Swap by swap: a minibinder for human ribonuclease P protein subunit p20

The target is human ribonuclease P protein subunit p20: MAENREPRGAVEAELDPVEYTLRKRLPSRLPRRPNDIYVNMKTDFKAQLARCQKLLDGGARGQNACSEIYIHGLGLAINRAINIALQLQAGSFGSLQVAANTSTVELVDELEPETDTREPLTRIRNNSAIHIRVFRVTPK

The starting minibinder is: SRFSEREREYLAQARGFARQIRRAGDPEEARRNYRALVRLFKANMPGEPSEAFLRELDRIEREMQ

Folding the sequences together gives this model.
């Protein structure tokens, strides 16, 4: 009769990544306007850059051009968000400026076990975020 | 004062950002993100950043340790 002396289902500090799959991250409560771009590390960098440029340029005659966009980066995506903003500015020949502010965002991860021997876990973590306004300056 | 209005605004943001990203966990990621923010600030100064401003940005980075 082995007594069960070890509580199992609550060991989060020693999670083995091969035994869990990230099922879903809960949605952020950040703004979702048409001119809000949320940068991620999975989408091609140049594709995200081109999307930002298209919003600023608009259609063929500048129709629907945004005078400003907001580029948001969380955690690992912060560096990419900043690089996108700087490349837009560098290619603008002085017509674009940037302004940034930072925040903390609460992220909720749901972790699904690879086997039925473990319970699903919910993990809450704080993550840093940057919000970069890229905007057109008035010509002189 | 010792810093321009733009420099004071940027330093306040840099200090807050450094505290946030240090607590987020990965020190190498934190430094990379801080240095990216500094590049953004330098690119958006109306003129040359002062030496005092640059030294203070370096001090904030060192204090992230």
């Amino acid at each position: 009769m082995a007594e069960n002396r070890e509580p199992r289902g609550a060991v989060e500090a020693e999670l083995d990544p091969v035994e869990y799959t990230l099922r879903k991250r809960l949605p952020s409560r950040l703004p979702r306007r048409p001119n809000d771009i949320y940068v991620n590390m999975k989408t091609d960098f140049k594709a995200q850059l081109a999307r930002c440029q298209k919003l600023l340029d608009g259609g063929a005659r500048g129709q629907n051009a945004c005078s400003e966009i907001y580029i948001h980066g969380l955690g690992l995506a912060i560096n990419r968000a900043i690089n996108i903003a700087l490349q837009l500015q560098a290619g603008s020949f002085g017509s674009l400026q940037v302004a940034a502010n930072t925040s903390t965002v609460e992220l909720v991860d749901e972790l699904e076990p690879e086997t039925d021997t473990r319970e699903p876990l919910t993990r809450i973590r704080n993550n840093s975020a940057i919000h970069i306004r890229v905007f057109r300056v008035t010509p002189k | 004062s010792r810093f321009s209005e733009r420099e004071r605004e940027y330093l306040a943001q840099a200090r807050g950002f450094a505290r946030q990203i240090r607590r987020a966990g990965d020190p190498e990621e934190a430094r990379r993100n801080y240095r990216a923010l500094v590049r953004l600030f330098k690119a958006n100064m109306p003129g040359e950043p002062s030496e005092a401003f640059l030294r203070e940005l370096d001090r904030i980075e060192r204090e992230m340790q």

The structures here are computed rather than measured, as is every verdict on whether a swap strengthens, weakens or maintains binding.

Step 1 makes F17M and I21Y in the binder's first helix, and predicted binding is weaker. F17 rests against the target's I78 and T102, while methionine keeps only I78. The backbone hydrogen bond from binder position 21 to target S128 disappears, and the new tyrosine only grazes the surface. Either loss could matter, and the starting sequence remains the working design.

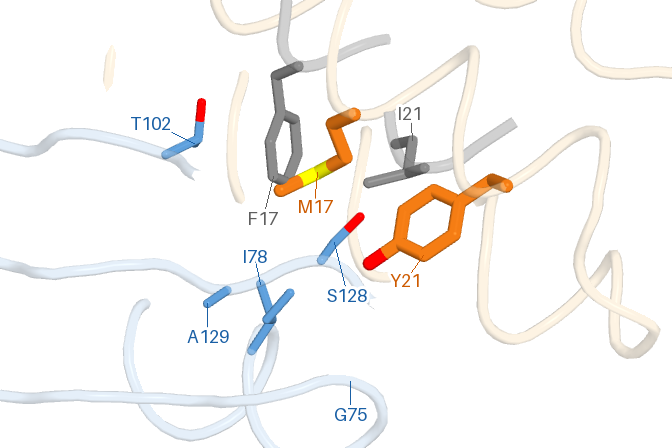
F17M and I21Y near target G75, I78, T102 and S128, with old side chains in gray, new ones in orange and target residues in blue. The close-ups each come from a single predicted structure, whose polar contacts are dashed; some don't hold up in repeat predictions, and the text doesn't count them.

Step 2 combines Q20D and I21T in the first helix with E29D in the second. The result is predicted to bind more tightly. Binder position 20 trades a contact with target S103 for a hydrogen bond to T104, whose hydroxyl is a natural partner for aspartate. T21 keeps the backbone bond to target S128, and the binder's A24 now meets N127. D29 still touches target L76 but no longer bonds to its backbone. The T104 bond is a plausible source of the gain, though it is not tested alone. All three swaps carry forward.

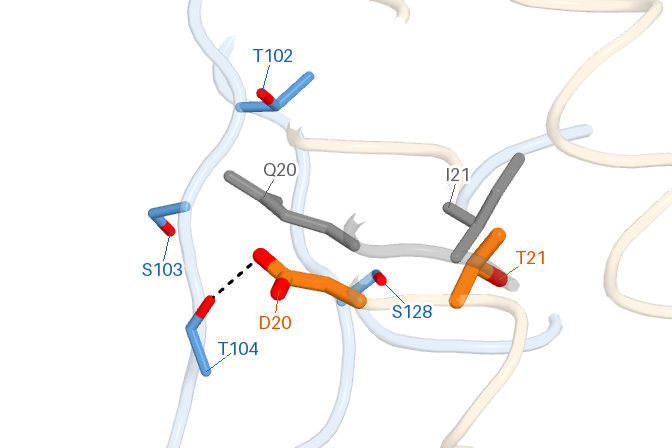
Q20D and I21T beside target T102, S103, T104 and S128.

Step 3 tries T21A along with the second-helix swaps R32E and N33L, and predicted binding is far weaker. The binder's N33 hydrogen-bonds to the backbone of target G75 and N79. Leucine can lie against I78 and N79, but its side chain cannot make those bonds. A21 loses the bond to target S128, E32 hardly reaches N79, and A24 parts from N127. With so much disturbed, no single swap takes the blame, and none is kept.

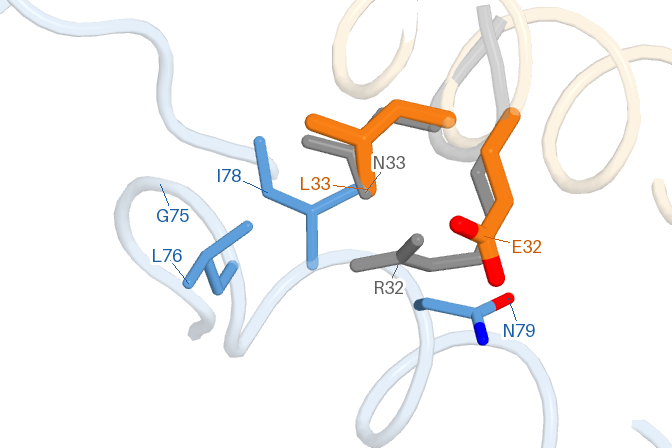
N33L and R32E with target G75, L76, I78 and N79.

Step 4 puts L37T and N44S into the second helix, a pair computed to be slightly favorable. Both side chains get smaller. T37 only skims target T102, which leucine sat against, and S44 stays on target V98 while giving up hydrogen bonds to Q89 and the V98 backbone. Elsewhere, the binder's Q13 gains a hydrogen bond to target T102, L40 reaches I130 and F41 meets A100. Less bulk may let these neighbors settle in. Both swaps join the working design.

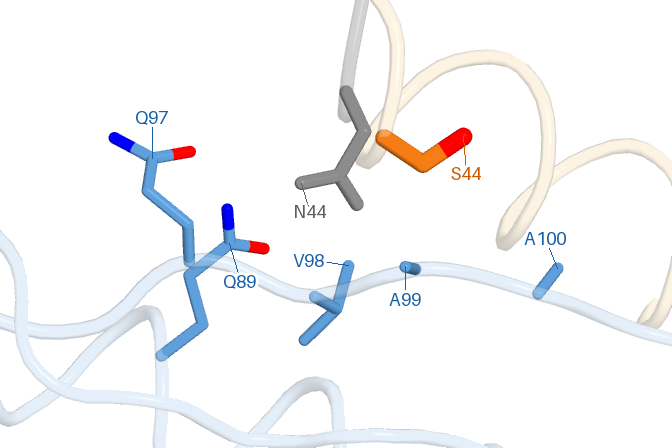
N44S near target Q89, V98 and A100.

Step 5 pairs D20E with S44N, and the design is predicted to bind far more weakly. It has no reliable placement on the target, so there are no new contacts to read. Earlier designs accommodate N44, which casts suspicion on D20E: the longer acid may not fit where aspartate bonds to target T104. That remains an inference, and both swaps are dropped.

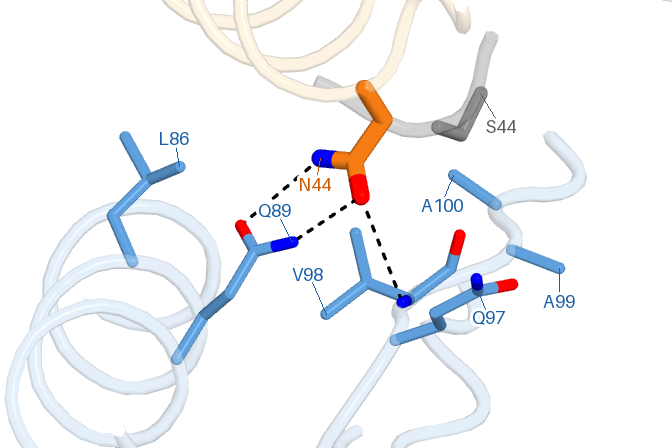
S44N with target L86, Q89, V98 and A100.

Step 6 brings in S44A and, in the third helix, R55E. Predicted binding is slightly stronger. Alanine holds the contact with target V98, and its methyl group is a reasonable match for that nonpolar side chain. Binder position 55 has no lasting contact with the target before or after, and the binder's A43 loses a backbone hydrogen bond to target Q89. The contacts do not clearly explain the small gain, but both swaps stay.

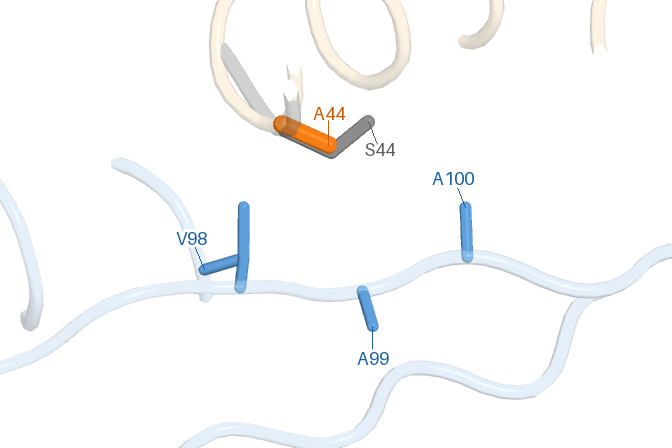
S44A beside target V98, A99 and A100.

Step 7 changes one residue in each helix, with A12E, R32E and E63Q, and is computed to be unfavorable. Binder positions 12 and 63 make no steady contact with the target in either form. R32 lies against target N79, which glutamate scarcely touches. The binder's A36 also leaves N79, and the hydrogen bonds from R39 to target N83 and from T21 to target S128 are lost, despite new contacts at T102 and A99. R32E is the only swap directly at the interface, though the overall shift in charge could also contribute. The working design is unchanged.

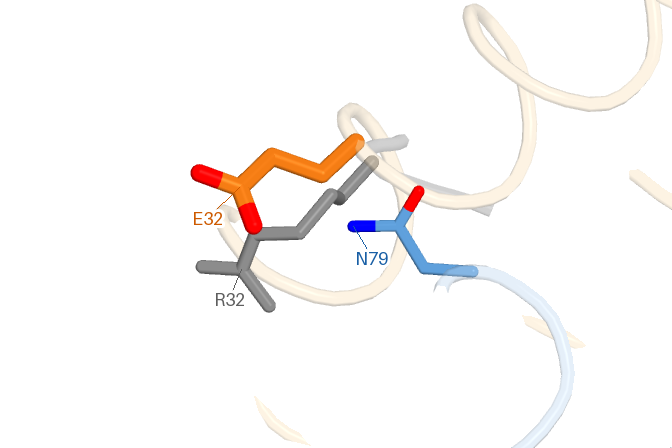
R32E next to target N79.

With D20L and L40T in step 8, predicted binding is far weaker, and the modelled complex is too uncertain to interpret. In the working design, L40 sits in a hydrophobic patch formed by target I82, V98, A100, I130 and I132. The smaller, more polar threonine would probably fill it poorly, while leucine at binder position 20 cannot reproduce aspartate's hydrogen bond to target T104. Neither swap is retained.

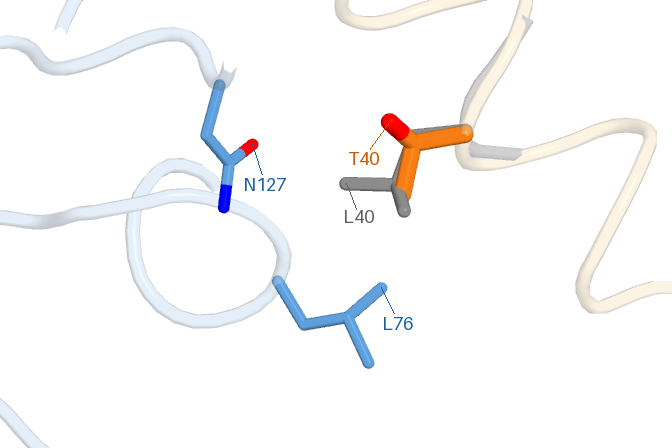
L40T with target L76 and N127, with the old binder laid onto the new pose.

Step 9 introduces N33M and L40M in the second helix, which is computed to be strongly unfavorable. M33 still touches target I78 but forfeits the bonds to the G75 and N79 backbone. M40 covers much of leucine's patch, gaining target L86 and losing I130. The binder's F17 and T21 also lose contacts with target S128, and R32 leaves N79. Flexible nonpolar side chains may fill the space without holding the helices in the same position. The pair is set aside.

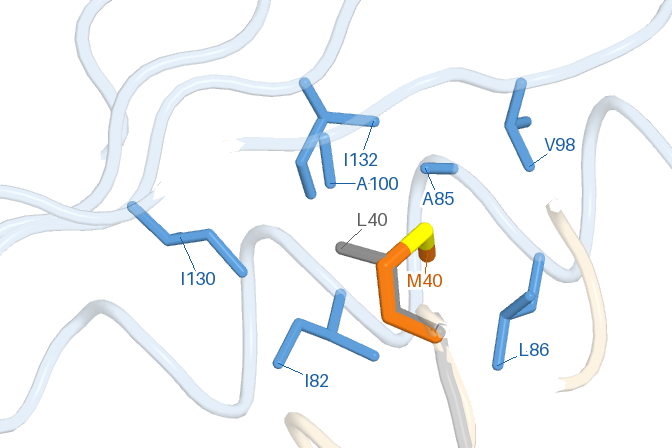
L40M among target I82, L86, V98, A100, I130 and I132.

Step 10 makes D20L, T37W and A44L, and this variant is predicted to bind much more weakly. No dependable binding arrangement emerges. Leucine again removes the group that bonds to target T104, while the larger side chains at binder positions 37 and 44 may crowd the target around I78, I82 and V98. These effects cannot be separated, and the working design stands.

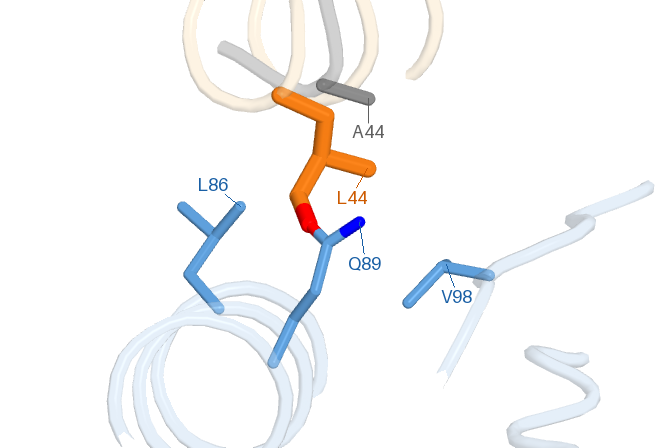
A44L near target L86, Q89 and V98, with the old binder overlaid on the new pose.

Step 11 tests F17W with N33H. Predicted binding is far weaker, and the binder's position on the target is again uncertain. F17 and N33 both contact target I78, from different helices, so enlarging both may overfill a shared space. Histidine can form hydrogen bonds, but perhaps not with the geometry that lets asparagine reach the target backbone. Both swaps are discarded.

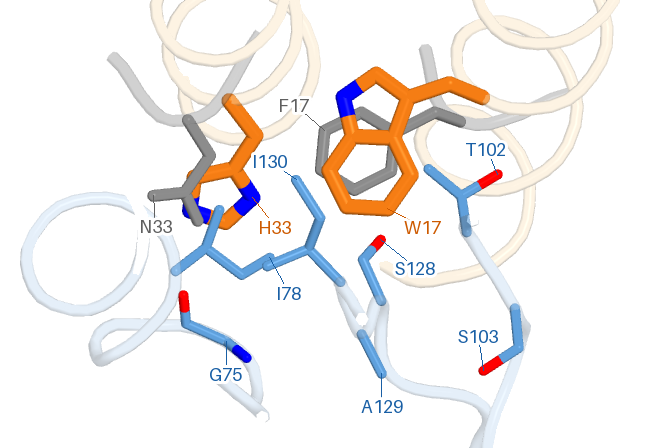
F17W and N33H around target G75, I78, T102 and S128.

Step 12 combines A24S in the first helix with T37L in the second, and the design is predicted to bind more tightly. The restored leucine sits against target T102, where threonine made only glancing contact. S24, meanwhile, touches target N127 less than alanine did. Better packing by L37 is the likelier explanation, which would suggest that the gain in step 4 came from N44S, though neither swap is tested alone. A24S and T37L enter the working design.

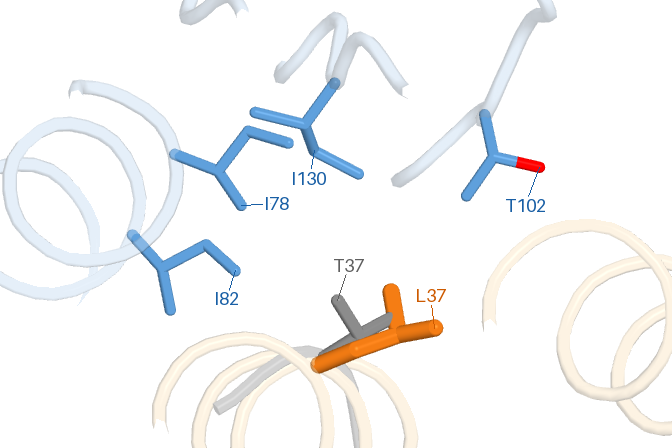
T37L with target I78, I82, T102 and I130.

Step 13 applies A12E, Q13L and R32H, a set computed to be strongly unfavorable. The binder's Q13 hydrogen-bonds to both the backbone and the side chain of target T102, whereas leucine merely rests against N101 and T102. E12 makes no steady contact. New hydrogen bonds do appear, from H32 to target N79 and from S24 to the target's N126 backbone, so the loss of glutamine's bonds is the most visible candidate for the drop. None of the three is kept.

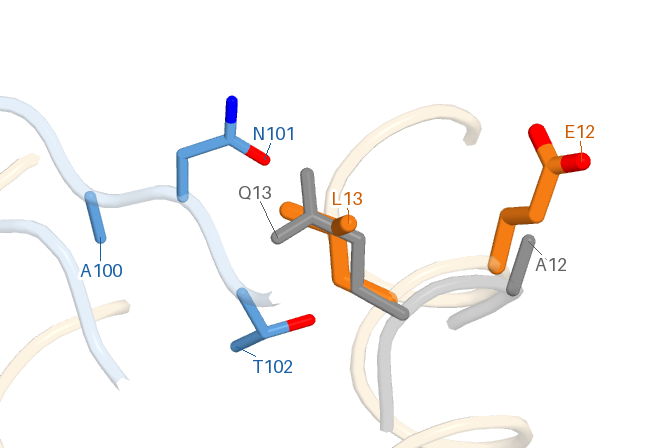
Q13L and A12E near target A100, N101 and T102.

Step 14 makes R32E and N33L, and predicted binding is about the same. As in step 3, L33 lies against target I78 and N79 without asparagine's hydrogen bonds, and E32 only brushes N79. The binder's T21, D29 and A36 also lose contacts, but new bonds from Q13 to target N101 and from the A43 backbone to target Q89 may compensate. The large drop in step 3 could therefore reflect T21A or the different surrounding sequence, and neither R32 nor N33 appears indispensable. With no gain, the working design stays as it is.

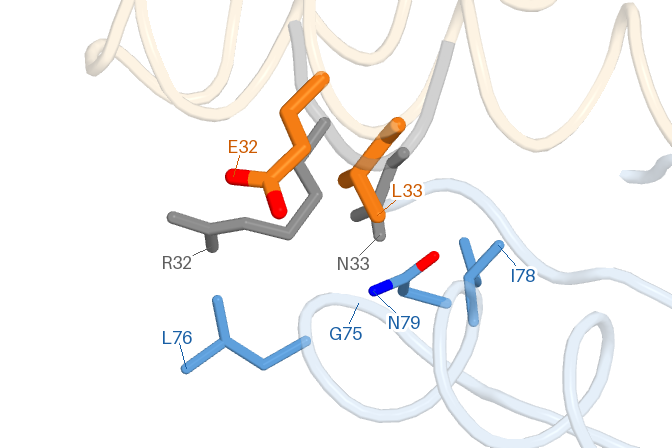
N33L and R32E beside target G75, L76, I78 and N79.

The best design overall is the one from step 12: SRFSEREREYLAQARGFARDTRRSGDPEDARRNYRALVRLFKAAMPGEPSEAFLEELDRIEREMQ

It differs from the start by Q20D, I21T, A24S, E29D, N44A and R55E. It is predicted to bind far more tightly than the starting binder, and its interface is modelled with confidence.

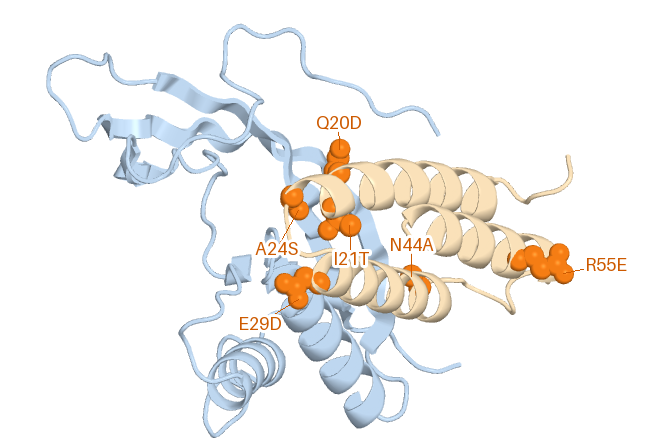
The whole final complex, with the target in pale blue, the binder in pale orange and side chains that differ from the start as orange spheres.

The predictions favor a binder with a well-fitted hydrophobic center. On the second helix, that means leucine at position 40 in the patch of target I82, V98, A100, I130 and I132, supported by L37 on target T102, F41 on A100 and a small residue such as alanine at 44 on V98. From the first helix, phenylalanine at 17 spans target I78, T102 and S128.

Around that center, they favor polar groups with the reach to meet their partners: binder Q13 for target T102, a short aspartate at 20 for T104, the backbone of F17 and T21 for S128, and R39 for N83. Asparagine at binder position 33 suits the target backbone at G75 and N79, although leucine with R32E is tolerated in the best design.

The changes to avoid are lengthening the acid at 20, putting leucine at 13 or 20, replacing F17 or L40, and adding bulk such as tryptophan at 37 or leucine at 44. Each appears only alongside other swaps, so these are patterns in the predictions rather than proven effects of single residues.